# A minibinder for a Streptomyces GNAT family N-acetyltransferase

The binder covered two regions of its target, a GNAT family N-acetyltransferase from Streptomyces. Its second and third helices lay over a patch of exposed leucine and backbone bordered by charged side chains, while its C-terminal tail reached toward the enzyme's strands and nearby aromatic residues.

Target sequence: MHDPEIRRRRDDDLKACVEALATVYEADRYPARWPDDPAGWLTPEGLLGAWAAWDGAHVLGHVALTGTGYAMAAQVGLPSDELTSVSRLFATASARRRGVATALLATAVAAATADGLRPVLEVEDGGVAAVRLYERAGWRLVSSREGDWTTADGRTALLHTYLAPAGGTR

Starting binder, 66 residues: SRLEAVELIDRVAKAMGYSERKREVLKRRAAELASDPAALEKFKRFVRALASGSSGSSSRSNYDYA

A model of the two together, with the target as the first chain:
């Protein structure tokens, strides 16, 4: 048994990250619509850093931190410049239930904490596994709001904002 | 150059009123983007008070639920 290696993503990692995302899309329909530019989707506007979990030459999962917009900061009640947003968190089907997503989330939180930032995120209600992950990791539901679209299964999107546990600062 | 990228982003972030802590995070990212002018320009727009990313963000594909 070997543990996947988690490390900060470099640009030359993006091909392997896109390949992993494609398997997640095929299995889980995440993202909801396949992007025209998958590498660009994994490098969203405001990216501050990203990490991937590796098993040899294959990516098992991914996580990113971005800046936090003023609208989400207002929902949380904290200044935007004290926050960072978790996004692009996924694990391949072959890596599910092996703690890869948990380890990636912990890595992102540790990086944010080292920079004195508190992580937030937004998840659509249909992301049951992600919601369970955040709640088991001690994240707090701060607010919910309707999105302006209909989900693939015909629901009005429901968006949950979670705030990471307060970290002790040293 | 990396220095030029860092100085550019720091100047913009300072003008936008970001804290010193946040400015250091933004500068670290700028250094990573120094060899990609298009990405650096895109990042500059983000820092210049398009911090939400709402002006160009896709709506539903940005949400985590994998």
């Amino acid at each position: 048994m070997h543990d996947p290696e988690i490390r900060r993503r470099r640009d030359d990692d993006l091909k392997a990250c896109v390949e992993a995302l494609a398997t997640v899309y095929e299995a889980d329909r995440y993202p909801a619509r396949w992007p025209d530019d998958p590498a660009g989707w994994l490098t969203p506007e405001g990216l501050l850093g990203a990490w991937a979990a590796w098993d040899g030459a294959h990516v098992l999962g991914h996580v990113a931190l971005t800046g936090t917009g003023y609208a989400m900061a207002a929902q949380v009640g904290l200044p935007s410049d004290e926050l960072t947003s978790v996004s692009r968190l996924f694990a391949t089907a072959s890596a599910r239930r092996r703690g890869v997503a948990t380890a990636l989330l912990a890595t992102a939180v540790a990086a944010a904490t080292a920079d004195g930032l508190r992580p937030v995120l937004e998840v659509e209600d249909g992301g049951v596994a992600a919601v369970r992950l955040y709640e088991r990791a001690g994240w707090r539901l701060v607010s919910s709001r309707e999105g302006d679209w209909t989900t693939a299964d015909g629901r009005t999107a429901l968006l949950h904002t979670y705030l990471a546990p307060a970290g002790g600062t040293r | 150059s990396r220095l030029e990228a860092v100085e550019l982003i720091d100047r913009v972030a300072k003008a936008m009123g970001y804290s010193e802590r946040k400015r250091e995070v933004l500068k670290r990212r700028a250094a990573e983007l120094a060899s990609d002018p298009a990405a650096l320009e895109k990042f500059k727009r983000f820092v210049r008070a398009l911090a939400s990313g709402s002006s160009g963000s896709s709506s539903r594909s940005n949400y985590d639920y994998a």

All structures were models, and computation, not experiment, decided whether a change strengthened binding, weakened it or left it alone. Each mutant was built from and compared with the working design, the best one up to that point.

## G17A/K42E

Changing loop residue G17 and K42 in helix 3 greatly reduced predicted binding. They had only grazed the target's D81 and E45, respectively, and the mutant could not be placed reliably. Glutamate may have repelled E45, or alanine may have restricted a turn that needed glycine's flexibility, but the two effects were not separated.

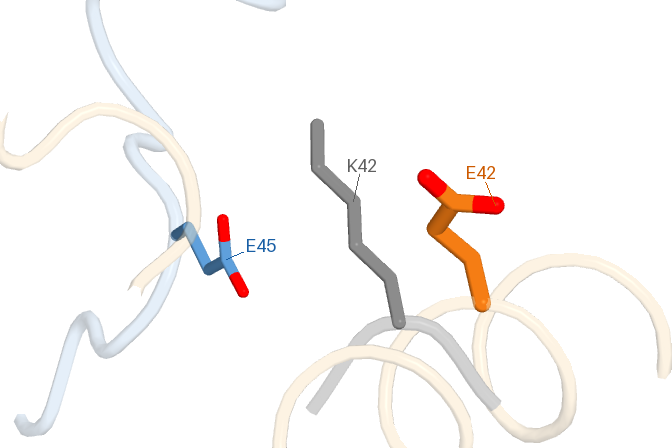
K42E beside target E45, with the mutant laid onto the earlier pose; in close-ups, old side chains are gray, new ones orange and target residues blue. Dashes in these pictures mark polar contacts in a single prediction; only those that persist from model to model count as bonds in the text.

## K22Q/E32D

With these two changes in helix 2, the mutant ranked far worse. K22 had hydrogen-bonded to the backbone of target S80 and L83 and packed against D81, while the binder's E32 had formed a salt bridge with target R8. No dependable pose remained to show which change mattered, although only K22Q altered the charge.

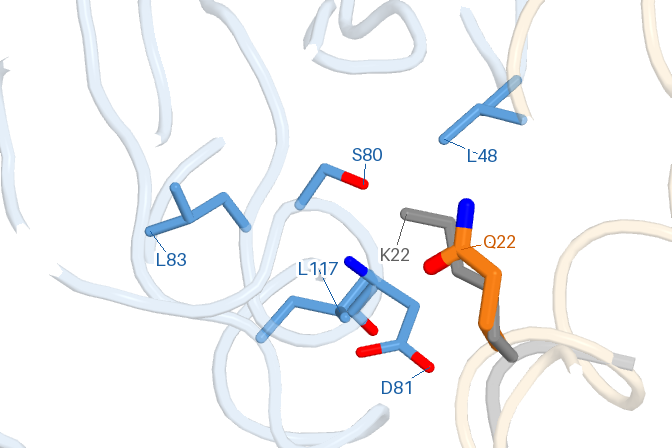
K22Q with target L48, S80, D81, L83 and L117.

## R29N

Predicted affinity fell steeply with R29N alone, also in helix 2. The arginine had lain against target L47 and L48 and hydrogen-bonded to the L47 backbone. The mutant had no convincing pose, probably because asparagine was too short to supply both a nonpolar stem for the leucines and a donor for the backbone.

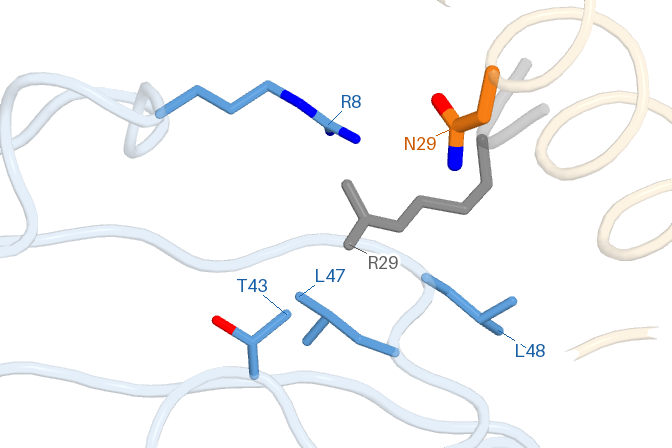
R29N, laid onto the earlier pose, near target R8, T43, L47 and L48.

## F46Y/D64N

The mutant combining F46Y in helix 3 with D64N in the tail ranked better and became the working design. The binder's Y46 still packed on target E45 and G46, though not on G67.

The larger difference lay in the tail. D64 had hardly met the target, whereas N64 hydrogen-bonded to the backbone of target V86, R88, L89 and E122 and packed against V86, S87 and L89. An amide can donate hydrogen bonds to carbonyls, which a carboxylate cannot, so D64N plausibly seated the tail, though it was not tested alone. The binder's S59 and S61 also gained hydrogen bonds, to target D148 and R88.

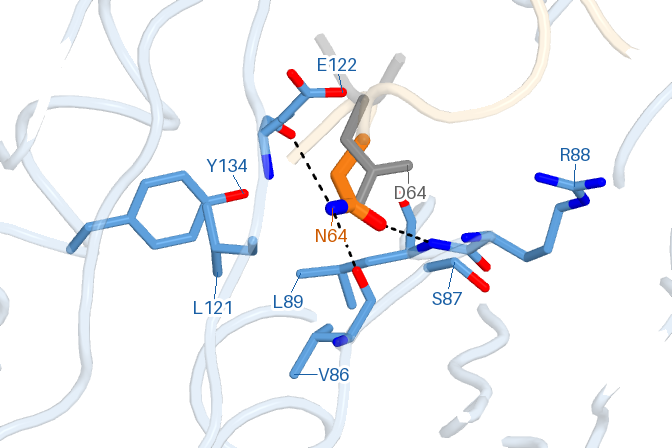
D64N among target V86, S87, R88, L89 and E122.

## S61M/N62Q

Predicted binding was essentially unchanged by this pair in the tail, and it was not kept. The backbone of S61 had hydrogen-bonded to target R88, while M61 made no lasting contact. Both N62 and Q62 merely brushed the target. The longer side chains apparently found nothing useful to grip.

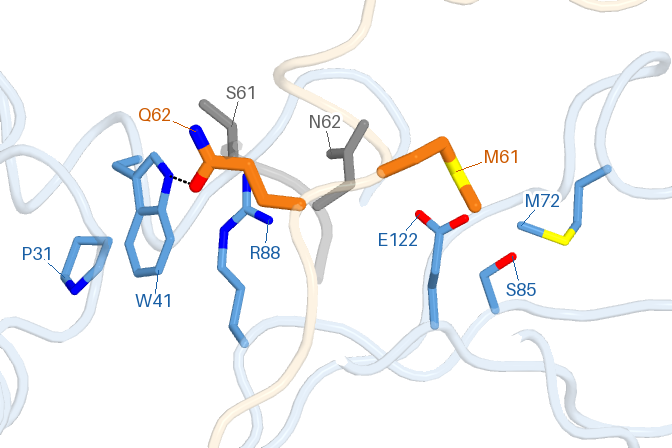
S61M/N62Q near target W41, R88 and E122, with the old binder laid onto the new pose.

## Y65R

Y65R, near the tail's end, ranked about level with the working design and was set aside. Tyrosine had packed on target V24, D28, Y30 and F90 and hydrogen-bonded to D28. Arginine retained only the packing on D28 and Y30, but the main-chain hydrogen bond to target L89 survived. This position may have relied more on its backbone than on its ring.

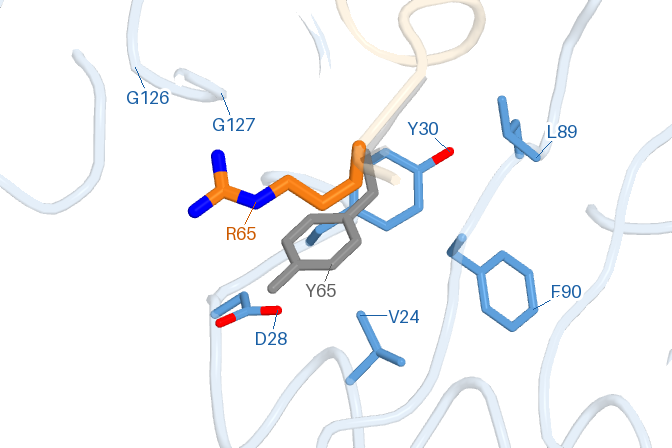
Y65R with target V24, D28, Y30, L89 and F90.

## Y18F/Y46L

Y18F in a loop and Y46L in helix 3 together lowered predicted affinity sharply. Y18 had made only glancing contact with target D81, and Y46 had rested on target E45 and G46. The mutant lacked a credible pose. A flat ring can lie close against glycine, and branched leucine may have fitted poorly there, but the loss of the Y18 hydroxyl could also have contributed.

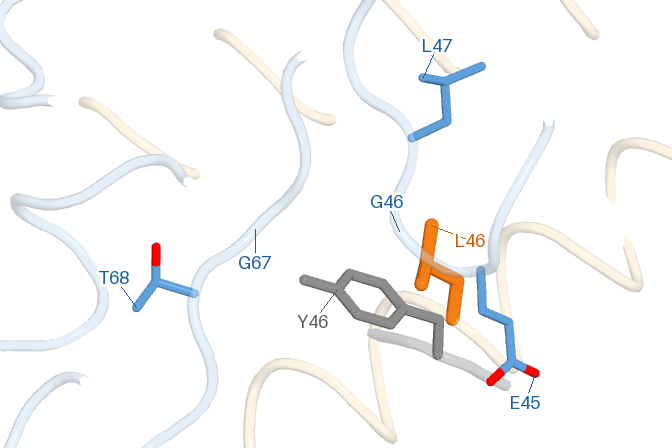
Y46L, laid onto the earlier pose, beside target E45, G46 and G67.

## Y65W

Tryptophan at tail position 65 left predicted binding much as it was, so tyrosine stayed. W65 preserved the tyrosine's contacts and extended to target A91 and R96, while the binder's N64 lost its packing on V86. As with arginine, the main-chain bond to target L89 persisted, and the extra surface brought no evident benefit.

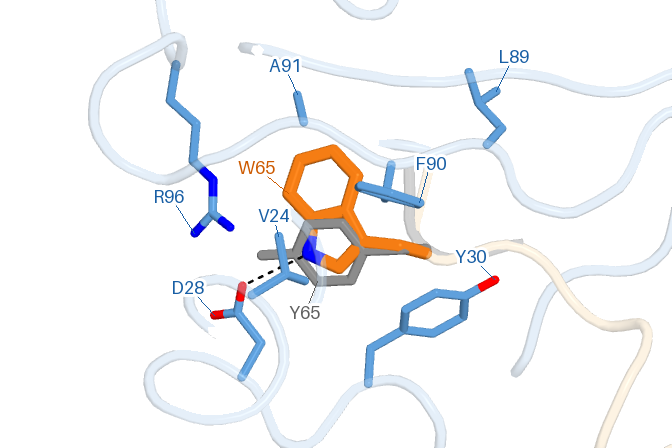
Y65W with target V24, D28, Y30, F90, A91 and R96.

## K22M

K22M in helix 2 improved predicted binding and was carried forward. Methionine gave up the lysine's hydrogen bond to the backbone of target L83, kept its packing on D81 and added packing on L117. The binder's R21 gained a salt bridge with target E82, though a few contacts elsewhere lapsed.

A positive charge was therefore unnecessary here. A flexible nonpolar chain probably suited L117, something the polar glutamine in K22Q/E32D could not offer.

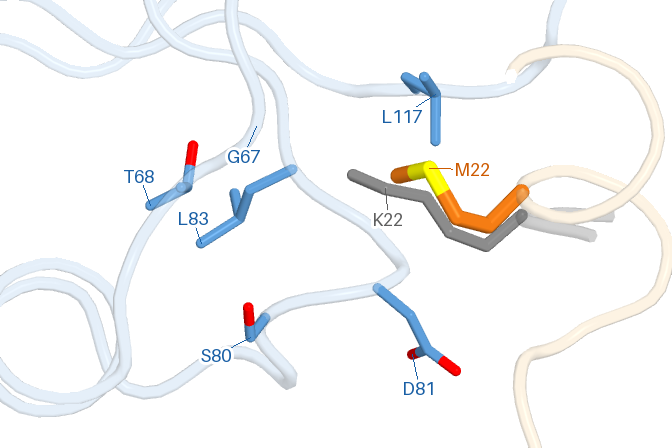
K22M with target S80, D81, L83 and L117.

## R28K/N64Y

The mutant with R28K in helix 2 and N64Y in the tail ranked worse. K28 maintained the arginine's salt bridge with target D115. Y64, however, lost all the asparagine's hydrogen bonds and only skimmed other target residues, including Y30 and A32. The binder's R60, S61 and Y63 lost contacts too. The ring was the likelier cause, apparently too bulky for the site the amide had occupied.

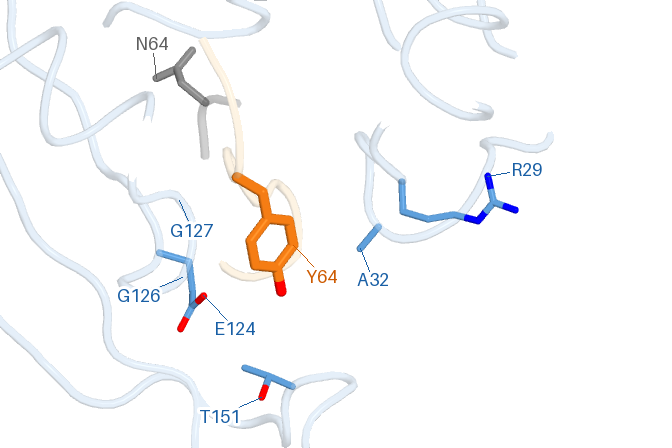
N64Y near target R29, A32 and G127, with the old binder laid onto the new pose.

## S55A/S61D

Predicted affinity rose with these two tail changes, and both entered the working design. Neither serine nor alanine at position 55 made steady contact with the target. D61 kept the backbone hydrogen bond to target R88 and added a hydrogen bond to W41. A short carboxylate suits an indole NH and a nearby arginine, which may explain the gain, although an indirect effect of S55A was not excluded.

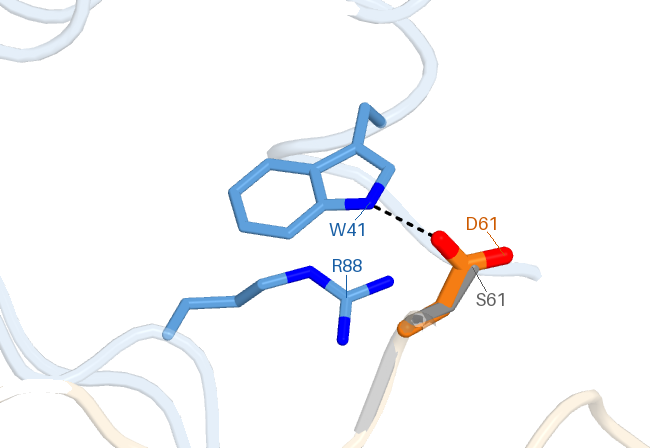
S61D with target W41 and R88.

## E32D/Y46F

Predicted binding was reduced by E32D in helix 2 together with Y46F in helix 3. D32 still formed the salt bridge with target R8. By this stage the binder's Y46 had a hydrogen bond to the backbone of target G67, and phenylalanine packed on E45, G46 and G67 without making it. The missing hydroxyl was the more evident explanation.

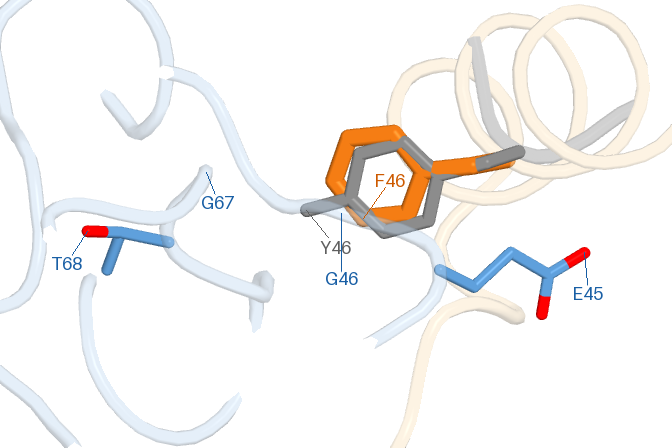
Y46F with target E45, G46, G67 and T68.

## S19T/L26R

This mutant, altered at loop residue 19 and at position 26 in helix 2, ranked far below the working design. The backbone of S19 had hydrogen-bonded to target D81, and L26 had lain at the fringe of target L48. No trustworthy pose emerged, and these modest contacts did not explain so large a loss. Replacing leucine with a charged residue might have disturbed the binder's own packing.

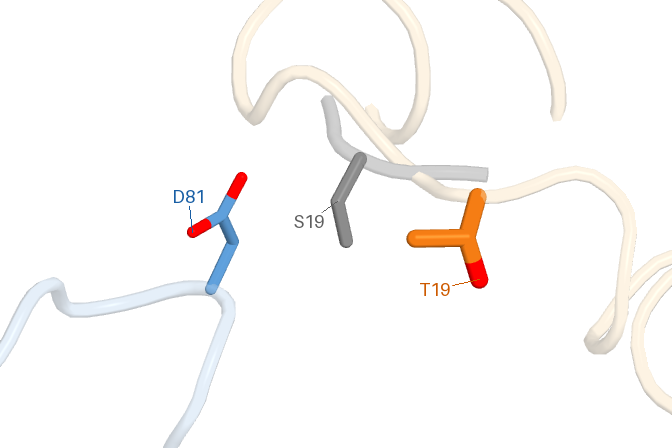
S19T, laid onto the earlier pose, beside target D81.

## Y18H/E32D

Pairing the loop change Y18H with E32D in helix 2 improved predicted binding, giving a new working design. Where tyrosine had scarcely reached target D81, histidine packed against it and formed a hydrogen bond, as suits an imidazole donor beside a carboxylate. The binder's S19 also packed on D81, and its N62 hydrogen-bonded to target R88.

D32 again preserved the bridge to target R8. This suggested that histidine supplied the gain, and that the partners of E32D were mainly responsible for the two earlier losses.

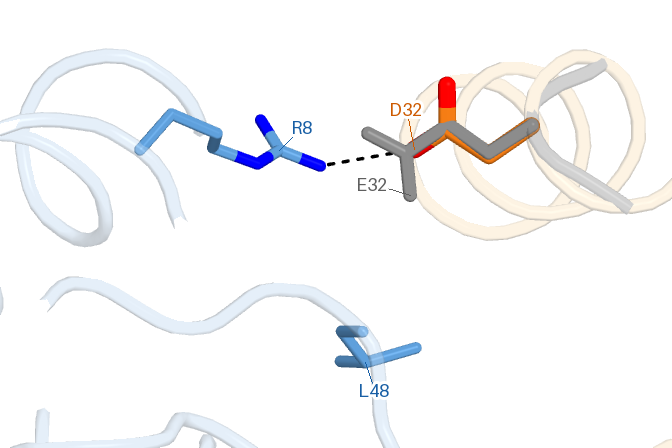
E32D with target R8 and L48.

## V25E/Y63F

V25E in helix 2 and Y63F in the tail caused a large drop in predicted affinity, leaving no well-defined pose. V25 had packed on target L48 and D115, so glutamate would have put a charge against a leucine and beside another acid. Y63 had packed on target Y30, E122, V123, E124, W149 and L159, and phenylalanine could not reproduce its hydrogen bond to the A32 backbone. Either change could have been responsible.

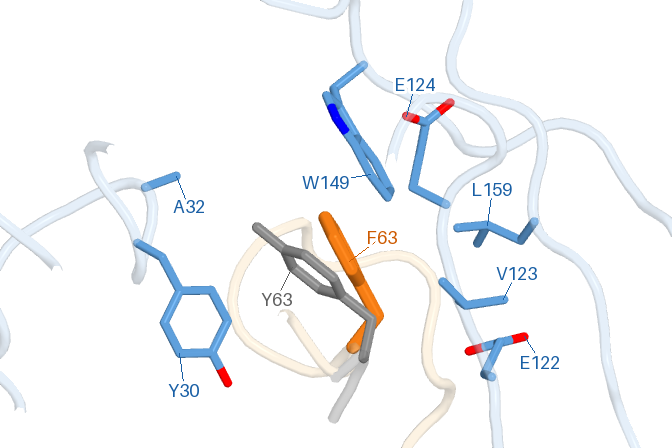
Y63F with target Y30, A32, E122, E124, W149 and L159.

## A51I/A66F

Enlarging A51 in helix 3 and the terminal A66 gave a mutant that ranked worse. I51 lost the alanine's backbone hydrogen bond to target Y70. F66 packed on target L89, F90, A91, A101 and A130, but traded the main-chain bond with L89 for a backbone bond to Y134. The binder's N62 also lost its bond to target R88. The added bulk may have displaced well-positioned backbone at either site.

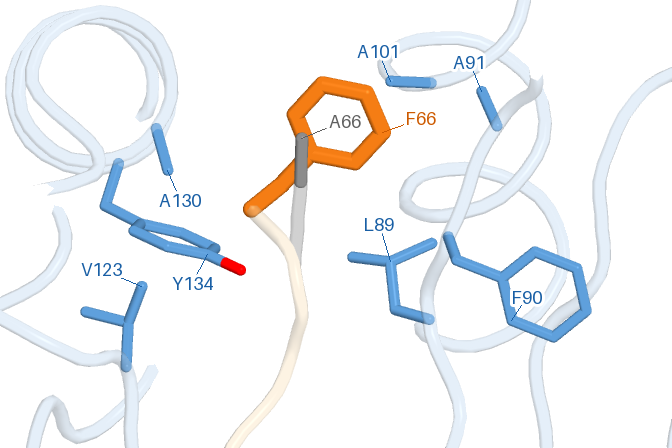
A66F with target L89, F90, A91, A101, A130 and Y134.

## The final design

The best design carried Y18H, K22M, E32D, F46Y, S55A, S61D and D64N. It ranked far better than the starting binder, and its interface was predicted with confidence.

Final sequence: SRLEAVELIDRVAKAMGHSERMREVLKRRAADLASDPAALEKFKRYVRALASGSAGSSSRDNYNYA

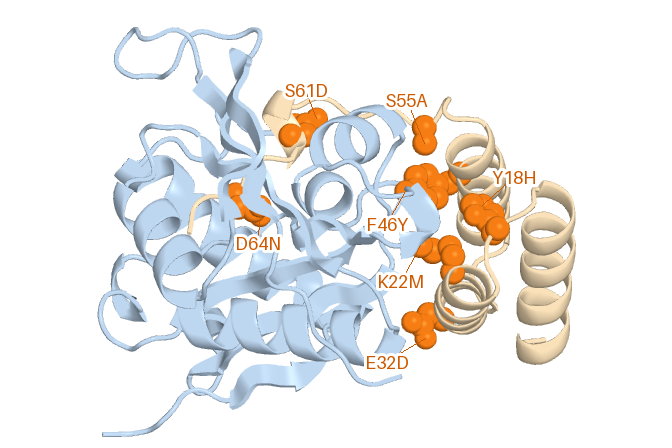
The final complex, with the target pale blue, the binder pale orange and side chains that differ from the start as orange spheres.

## What the target wanted from a binder

Along the helices, the predictions favored a long arginine at binder position 29 over target L47 and L48, a small nonpolar residue at 25 and methionine at 22 against target L117. Around these lay polar partners: histidine at 18 for target D81, a basic residue at 28 for D115, an acid at 32 for R8, and tyrosine at 46 for the backbone around G46 and G67.

In the tail, they favored aspartate at binder position 61 near target W41, tyrosine at 63 among Y30, E122 and W149, and above all asparagine at 64 against the strand backbone. Positions 65 and 66 paired with target L89 through their main chain, and 65 accepted several large side chains.

The clearest change to avoid was shortening the binder's R29 to asparagine. Paired changes also argued, less certainly, against charge at binder positions 25 and 26, an acid at 42, removal of the hydroxyl at 46 or 63, and added bulk at 51, 64 or 66. Across this surface, well-placed hydrogen bonds tended to accompany better predicted binding more often than larger side chains did.